A nanobody against the transcriptional antiterminator Rof

The surface this nanobody covers on Rof, a transcriptional antiterminator from Pseudomonadota, is made mostly of strands, with hydrophobic side chains lying among charged ones. Every structure and binding outcome here is computed, not measured.

Target sequence: MSDYVPITCVDHDRLELAVLKRRKLYLRLRDGDGWTELDVLPLDVYTQAGAEWLRVITDGGREITLRLDSILEFREI

Starting binder: QVQLQESGGGLVQAGGSLRLSCTTSGFTFSIQLVSWFRQAPGEEREFVGAINVKVYLLDYADSVKGRFTISRDNAKNTFYLQMNSLKTEDTAVYYCAASEKKLLYSREEEDYGYWGQGTQVTVSS

Numbering is sequential along each chain and follows no antibody scheme. At the start, the binder's CDR2 loop pairs its backbone with target T65 and R67, CDR1 reaches target D31, and CDR3 rests on target L38, R62 and I64. Each round is built on and compared with the reference, the best design so far.

Is binding lower or higher after replacing D with Y at binder position 59? Prediction: much lower. In the reference, this CDR2 aspartate forms a salt bridge with target R62 and touches target I64. With tyrosine, the binder cannot be placed reliably, which suggests that the charge pair matters.

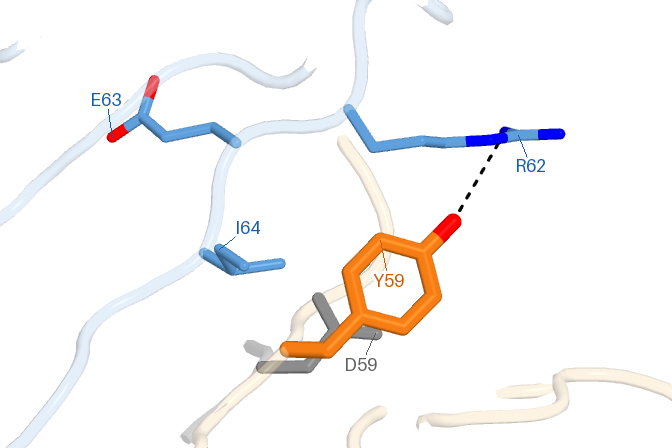
D to Y at position 59, with the old side chain gray, the new one orange, and target R62, E63 and I64 blue. Only one of the repeated predictions is pictured each time, with dashes for its possible hydrogen bonds; the description keeps to bonds found in a majority of the models.

Judge the variant with Y to G at position 56 and L to G at position 104: does binding drop? Prediction: yes, steeply. Binder Y56 lies against target W53 and R67, and binder L104 against target L38. Glycine removes both side chains and makes loops more flexible, and no dependable complex emerges. Either replacement could be responsible.

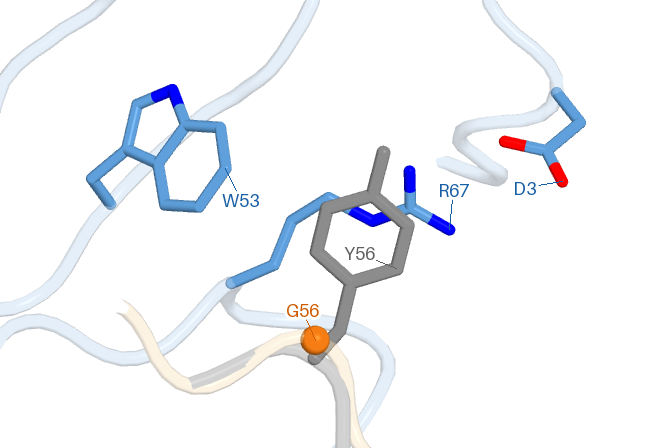
Y to G at position 56, overlaid on the earlier pose beside target D3, W53 and R67.

If we built L to I at position 58, would it beat the reference? Prediction: probably not; it would fall short. Both CDR2 residues touch target W53 and make a backbone hydrogen bond with target T65, so the contacts do not explain the loss.

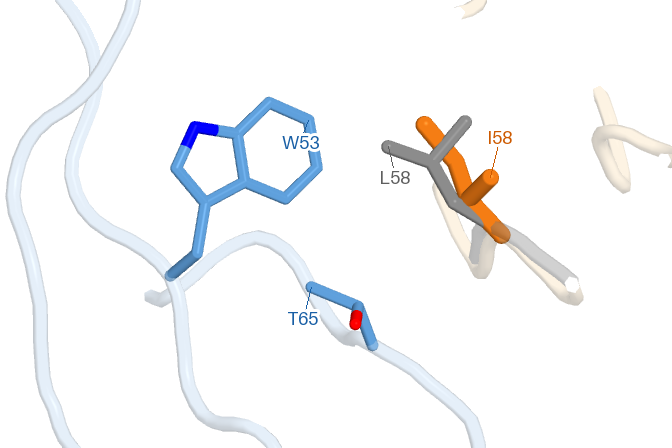
L to I at position 58, with target W53 and T65.

Good or bad for binding: K to Y at position 102? Prediction: very bad. This CDR3 lysine has no lasting contact, whereas tyrosine touches and hydrogen-bonds to target D31. Binder N74 also gains a hydrogen bond to the backbone of target M1, while binder K54 leaves target G32. Added contacts need not mean a better design.

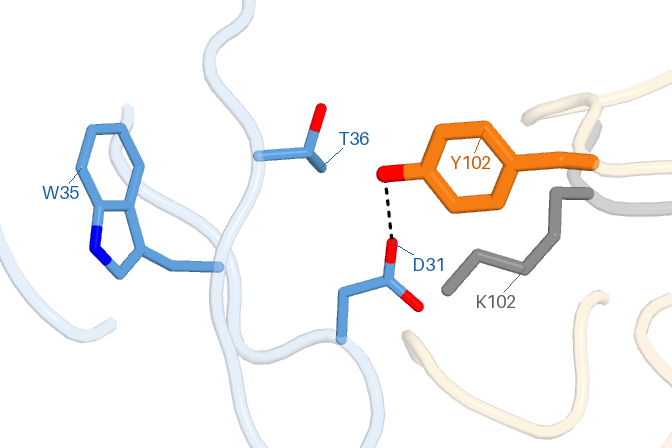
K to Y at position 102, with target D31, W35 and T36.

Does the binder gain or lose affinity with V to I at position 55 and K to E at position 102? Prediction: it loses affinity. Isoleucine keeps valine's contacts with target L29, D31 and S70, and position 102 stays unengaged. Binder Y56 trades target W53 for a hydrogen bond to target D3, and binder K54 leaves target D31 and G32. The extra bulk in CDR2 or the reversed charge may be at fault.

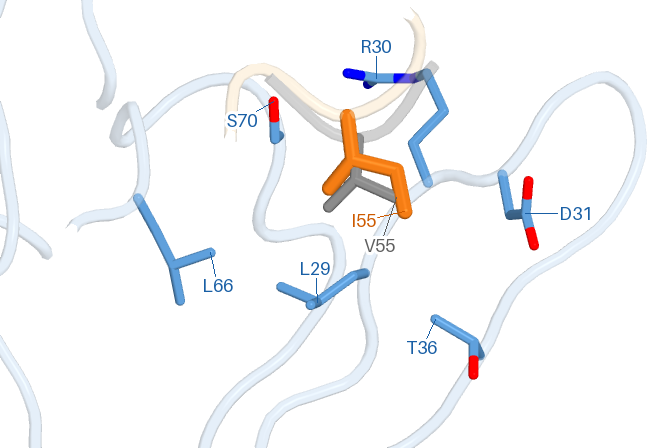
V to I at position 55, with target L29, D31 and S70.

Is binding lower or higher after Q to R at position 32 and Y to N at position 56? Prediction: higher. In CDR1, a hydrogen bond to target D31 becomes a salt bridge, as suits an acidic partner. Binder N56 keeps the backbone bond and packing with target R67 but gives up target W53, and binder K54 draws back from target D31 and G32. We cannot divide the credit, and both replacements enter the reference.

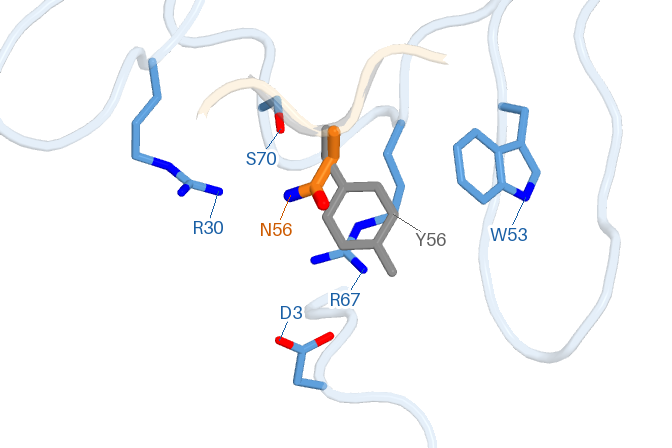
Y to N at position 56, with target W53, R67 and S70.

Consider R to S at position 32 with N to V at position 56: does binding drop? Prediction: yes, it drops. Serine loses the salt bridge to target D31. Valine adds contact with target M1 and W53, and CDR3 picks up target T36 and T58, but this extra packing apparently does not compensate.

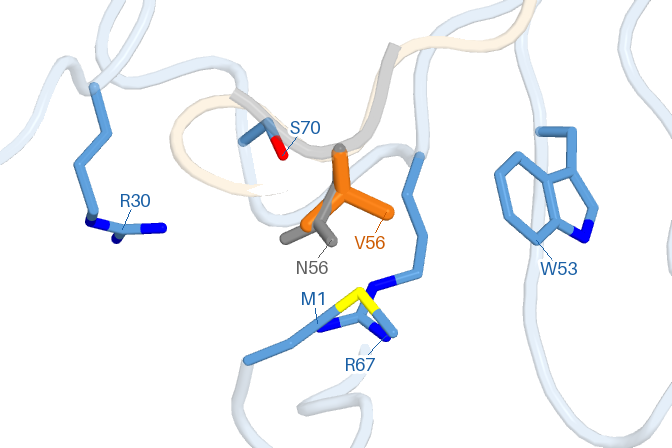
N to V at position 56, with target M1, W53 and R67.

Would N to Q at position 56, once built, outdo the reference? Prediction: probably not; it would bind less well. Both amides rest on target R67 and keep the backbone bond to it. The contacts offer no explanation, though the longer side chain may fit less neatly.

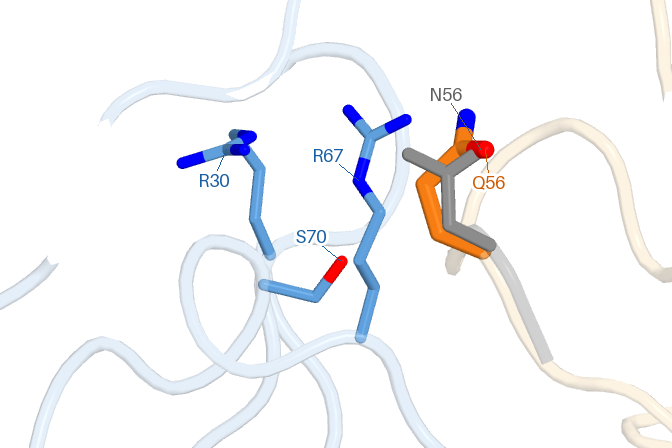
N to Q at position 56, with target R30, R67 and S70.

Is R to G at position 32 good or bad for binding? Prediction: very bad. Glycine has no side chain to pair with target D31, and the binder finds no convincing placement. Because this replacement comes alone, it shows that the reference depends on the arginine, probably for its salt bridge.

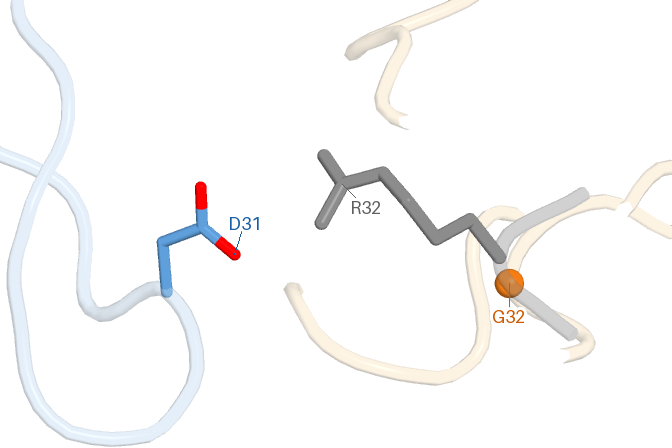
R to G at position 32, with target D31.

Is affinity gained or lost with N to P at position 56 and R to Y at position 107? Prediction: a great deal is lost. In CDR3, tyrosine still touches target R62 and removes a close pairing of positive charges. Proline keeps the backbone bond with target R67 and, along with binder I51, meets target M1, but binder V55 loses its hydrogen bond to target S70. Proline may strain CDR2, although its effect is not isolated.

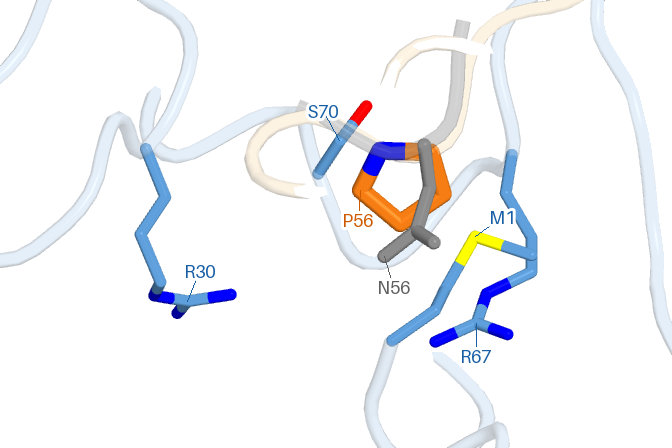
N to P at position 56, with target M1, R67 and S70.

Is binding lower or higher after K to L at position 54 and Y to W at position 105? Prediction: far lower. Binder K54 only grazes target R30, D31 and G32, while binder Y105 sits against target R62 and I64. The variant has no trustworthy bound arrangement. Tryptophan may be too bulky, or the lysine's charge may help near target D31.

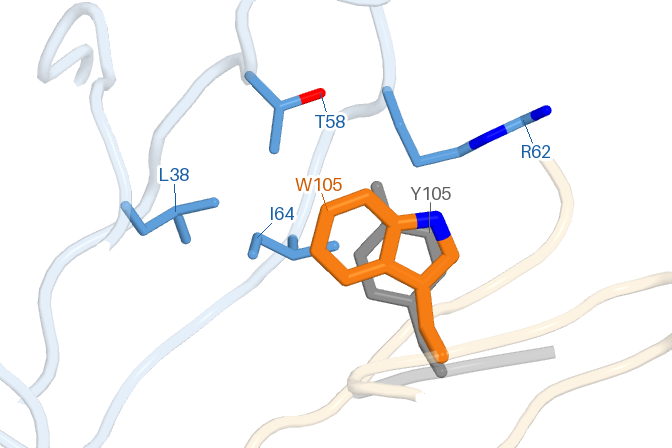
Y to W at position 105, with target L38, T58, R62 and I64.

Judge F to S at position 29 together with Y to F at position 112: does binding drop? Prediction: no, it climbs. Neither position, in CDR1 and CDR3 respectively, holds a persistent target contact before or after, and binder D59 stops touching target I64. The contacts leave the gain unexplained; an effect on loop shape is possible. Both replacements are carried forward.

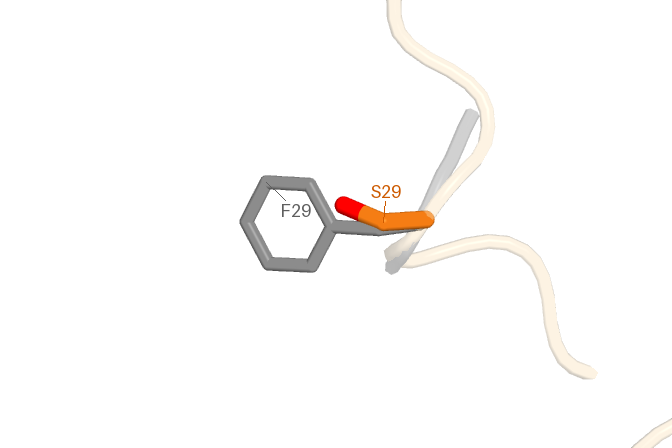
F to S at position 29, with no target residue near enough to draw.

Assuming we made V to A at position 55, would it beat the reference? Prediction: most likely, yes. Alanine keeps contact with target L29 and the backbone hydrogen bond to target S70, but no longer presses on target D31. Binder K54 now meets target G32, and binder L104 meets target T36, suggesting that a smaller side chain lets the loops settle. Alanine joins the reference.

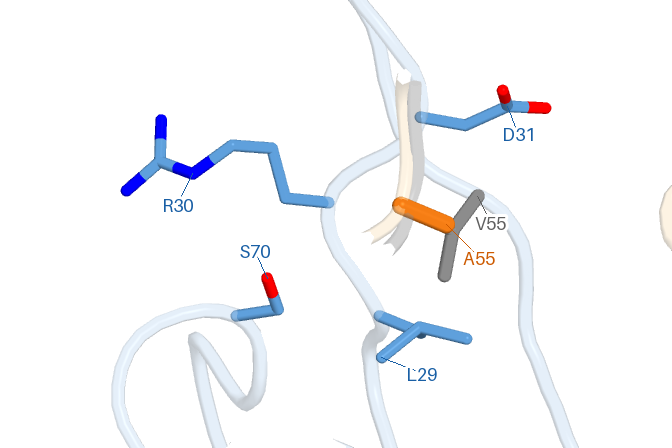
V to A at position 55, with target L29, D31 and S70.

Good or bad for binding: R to H at position 32 with L to R at position 57? Prediction: very bad. Histidine, shorter and mostly neutral, is unlikely to sustain the salt bridge to target D31. Arginine brings a charge to where binder L57 nestles against hydrophobic target I64 and L66. Either could explain why no reliable complex is found.

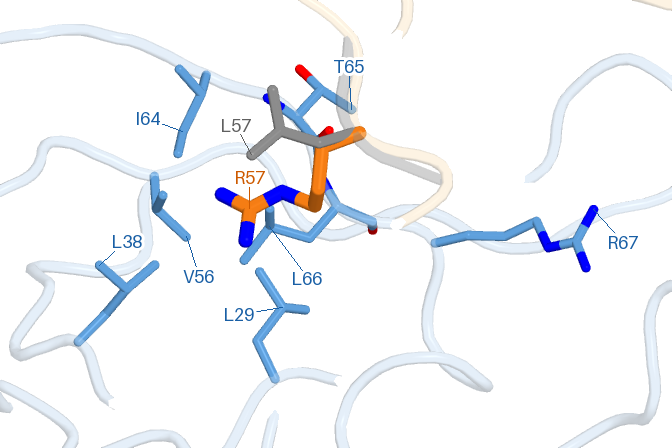
L to R at position 57, overlaid on the earlier pose beside target L29, L38, I64 and L66.

Does N to V at position 56, this time alone, gain or lose affinity? Prediction: it loses affinity. In the current reference, the asparagine also hydrogen-bonds to target S70. Valine keeps the contacts with target R67 and adds target W53 but cannot make that bond, and binder L104 leaves target T36. The polar contact seems worth more than the added packing.

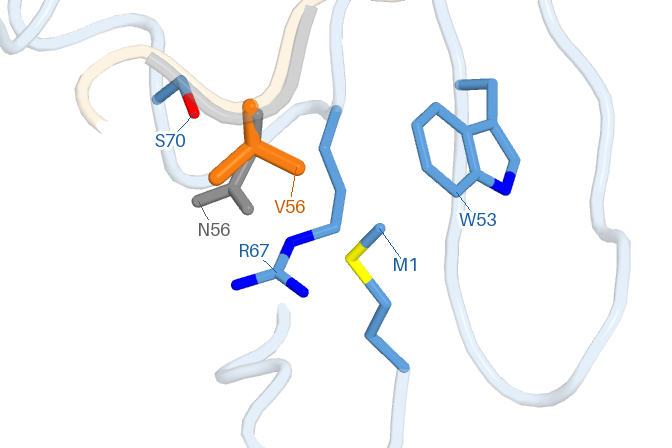
N to V at position 56, with target M1, W53, R67 and S70.

Is binding lower or higher after A to M at position 55 and D to W at position 59? Prediction: much lower. Methionine extends to target D31 and T36, while binder K54 loses target G32. Tryptophan touches target I64 but forfeits the salt bridge to target R62. Both crowding and the missing charge would fit earlier rounds.

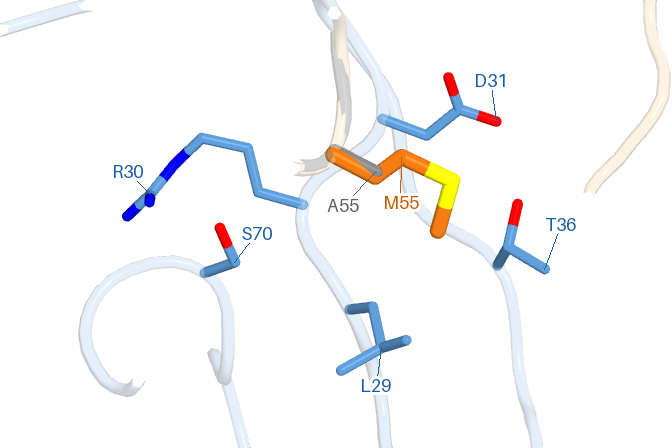
A to M at position 55, with target L29, D31, T36 and S70.

Take A to V at position 55 with N to D at position 56: does binding drop? Prediction: yes, sharply. Aspartate forms a salt bridge with target R67 but loses both the backbone bond to it and the hydrogen bond to target S70. Valine again presses on target D31, binder K54 leaves target G32, and binder Y105 gains target T58. Valine is already disfavored relative to alanine, and disrupted backbone pairing may add to the cost.

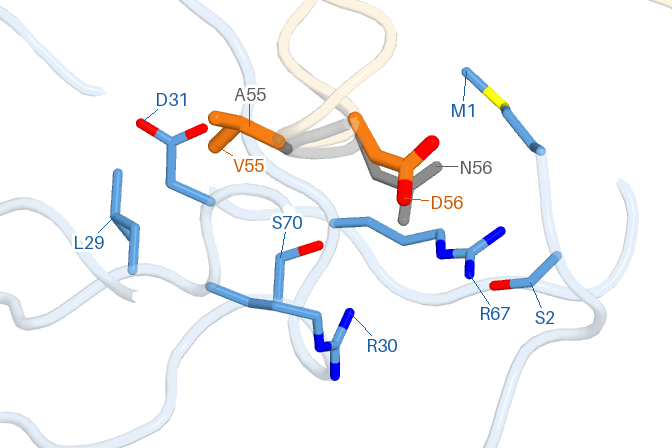
N to D at position 56 and A to V at position 55, with target L29, D31, R67 and S70.

The best design overall carries F to S at position 29, Q to R at position 32, V to A at position 55, Y to N at position 56 and Y to F at position 112. It is predicted to bind far better than the start, through a confidently modelled interface.

Final binder: QVQLQESGGGLVQAGGSLRLSCTTSGFTSSIRLVSWFRQAPGEEREFVGAINVKANLLDYADSVKGRFTISRDNAKNTFYLQMNSLKTEDTAVYYCAASEKKLLYSREEEDFGYWGQGTQVTVSS

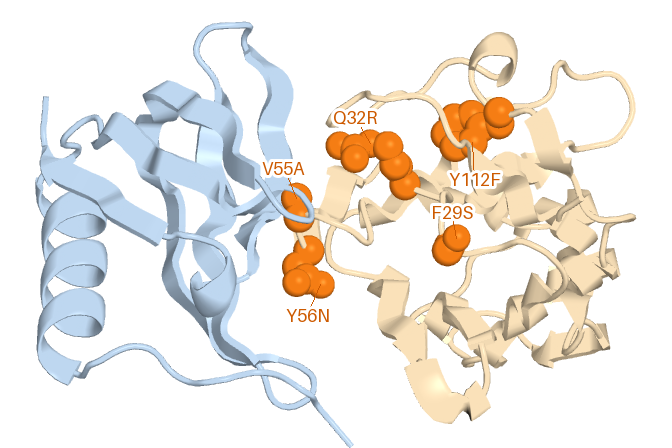
The final complex, with the target pale blue, the binder pale orange and side chains that differ from the start as orange spheres.

What, then, does Rof want from a binder? The predictions favor a CDR2 whose backbone pairs with target G32, R67 and T65 through binder positions 54, 56 and 58. Along it, they favor a small alanine at 55, an asparagine at 56 that reaches target S70, a leucine at 57 against target I64 and L66, and a leucine at 58 against target W53.

Around this core, they favor complementary charges: binder R32 with target D31, and binder D59 with target R62. Framework K65 of the binder pairs with target E63, though no round tests it. Binder L104 and Y105 supply packing from CDR3, while binder S29 and F112 are favored as a pair without lasting target contact.

The predictions argue against removing the charges at binder positions 32 and 59, enlarging 55, replacing the lysine at 102, or disturbing the CDR2 backbone. Even conservative replacements at 56 and 58 lower the expected binding, so an added contact or a similar side chain has to be weighed against what it displaces.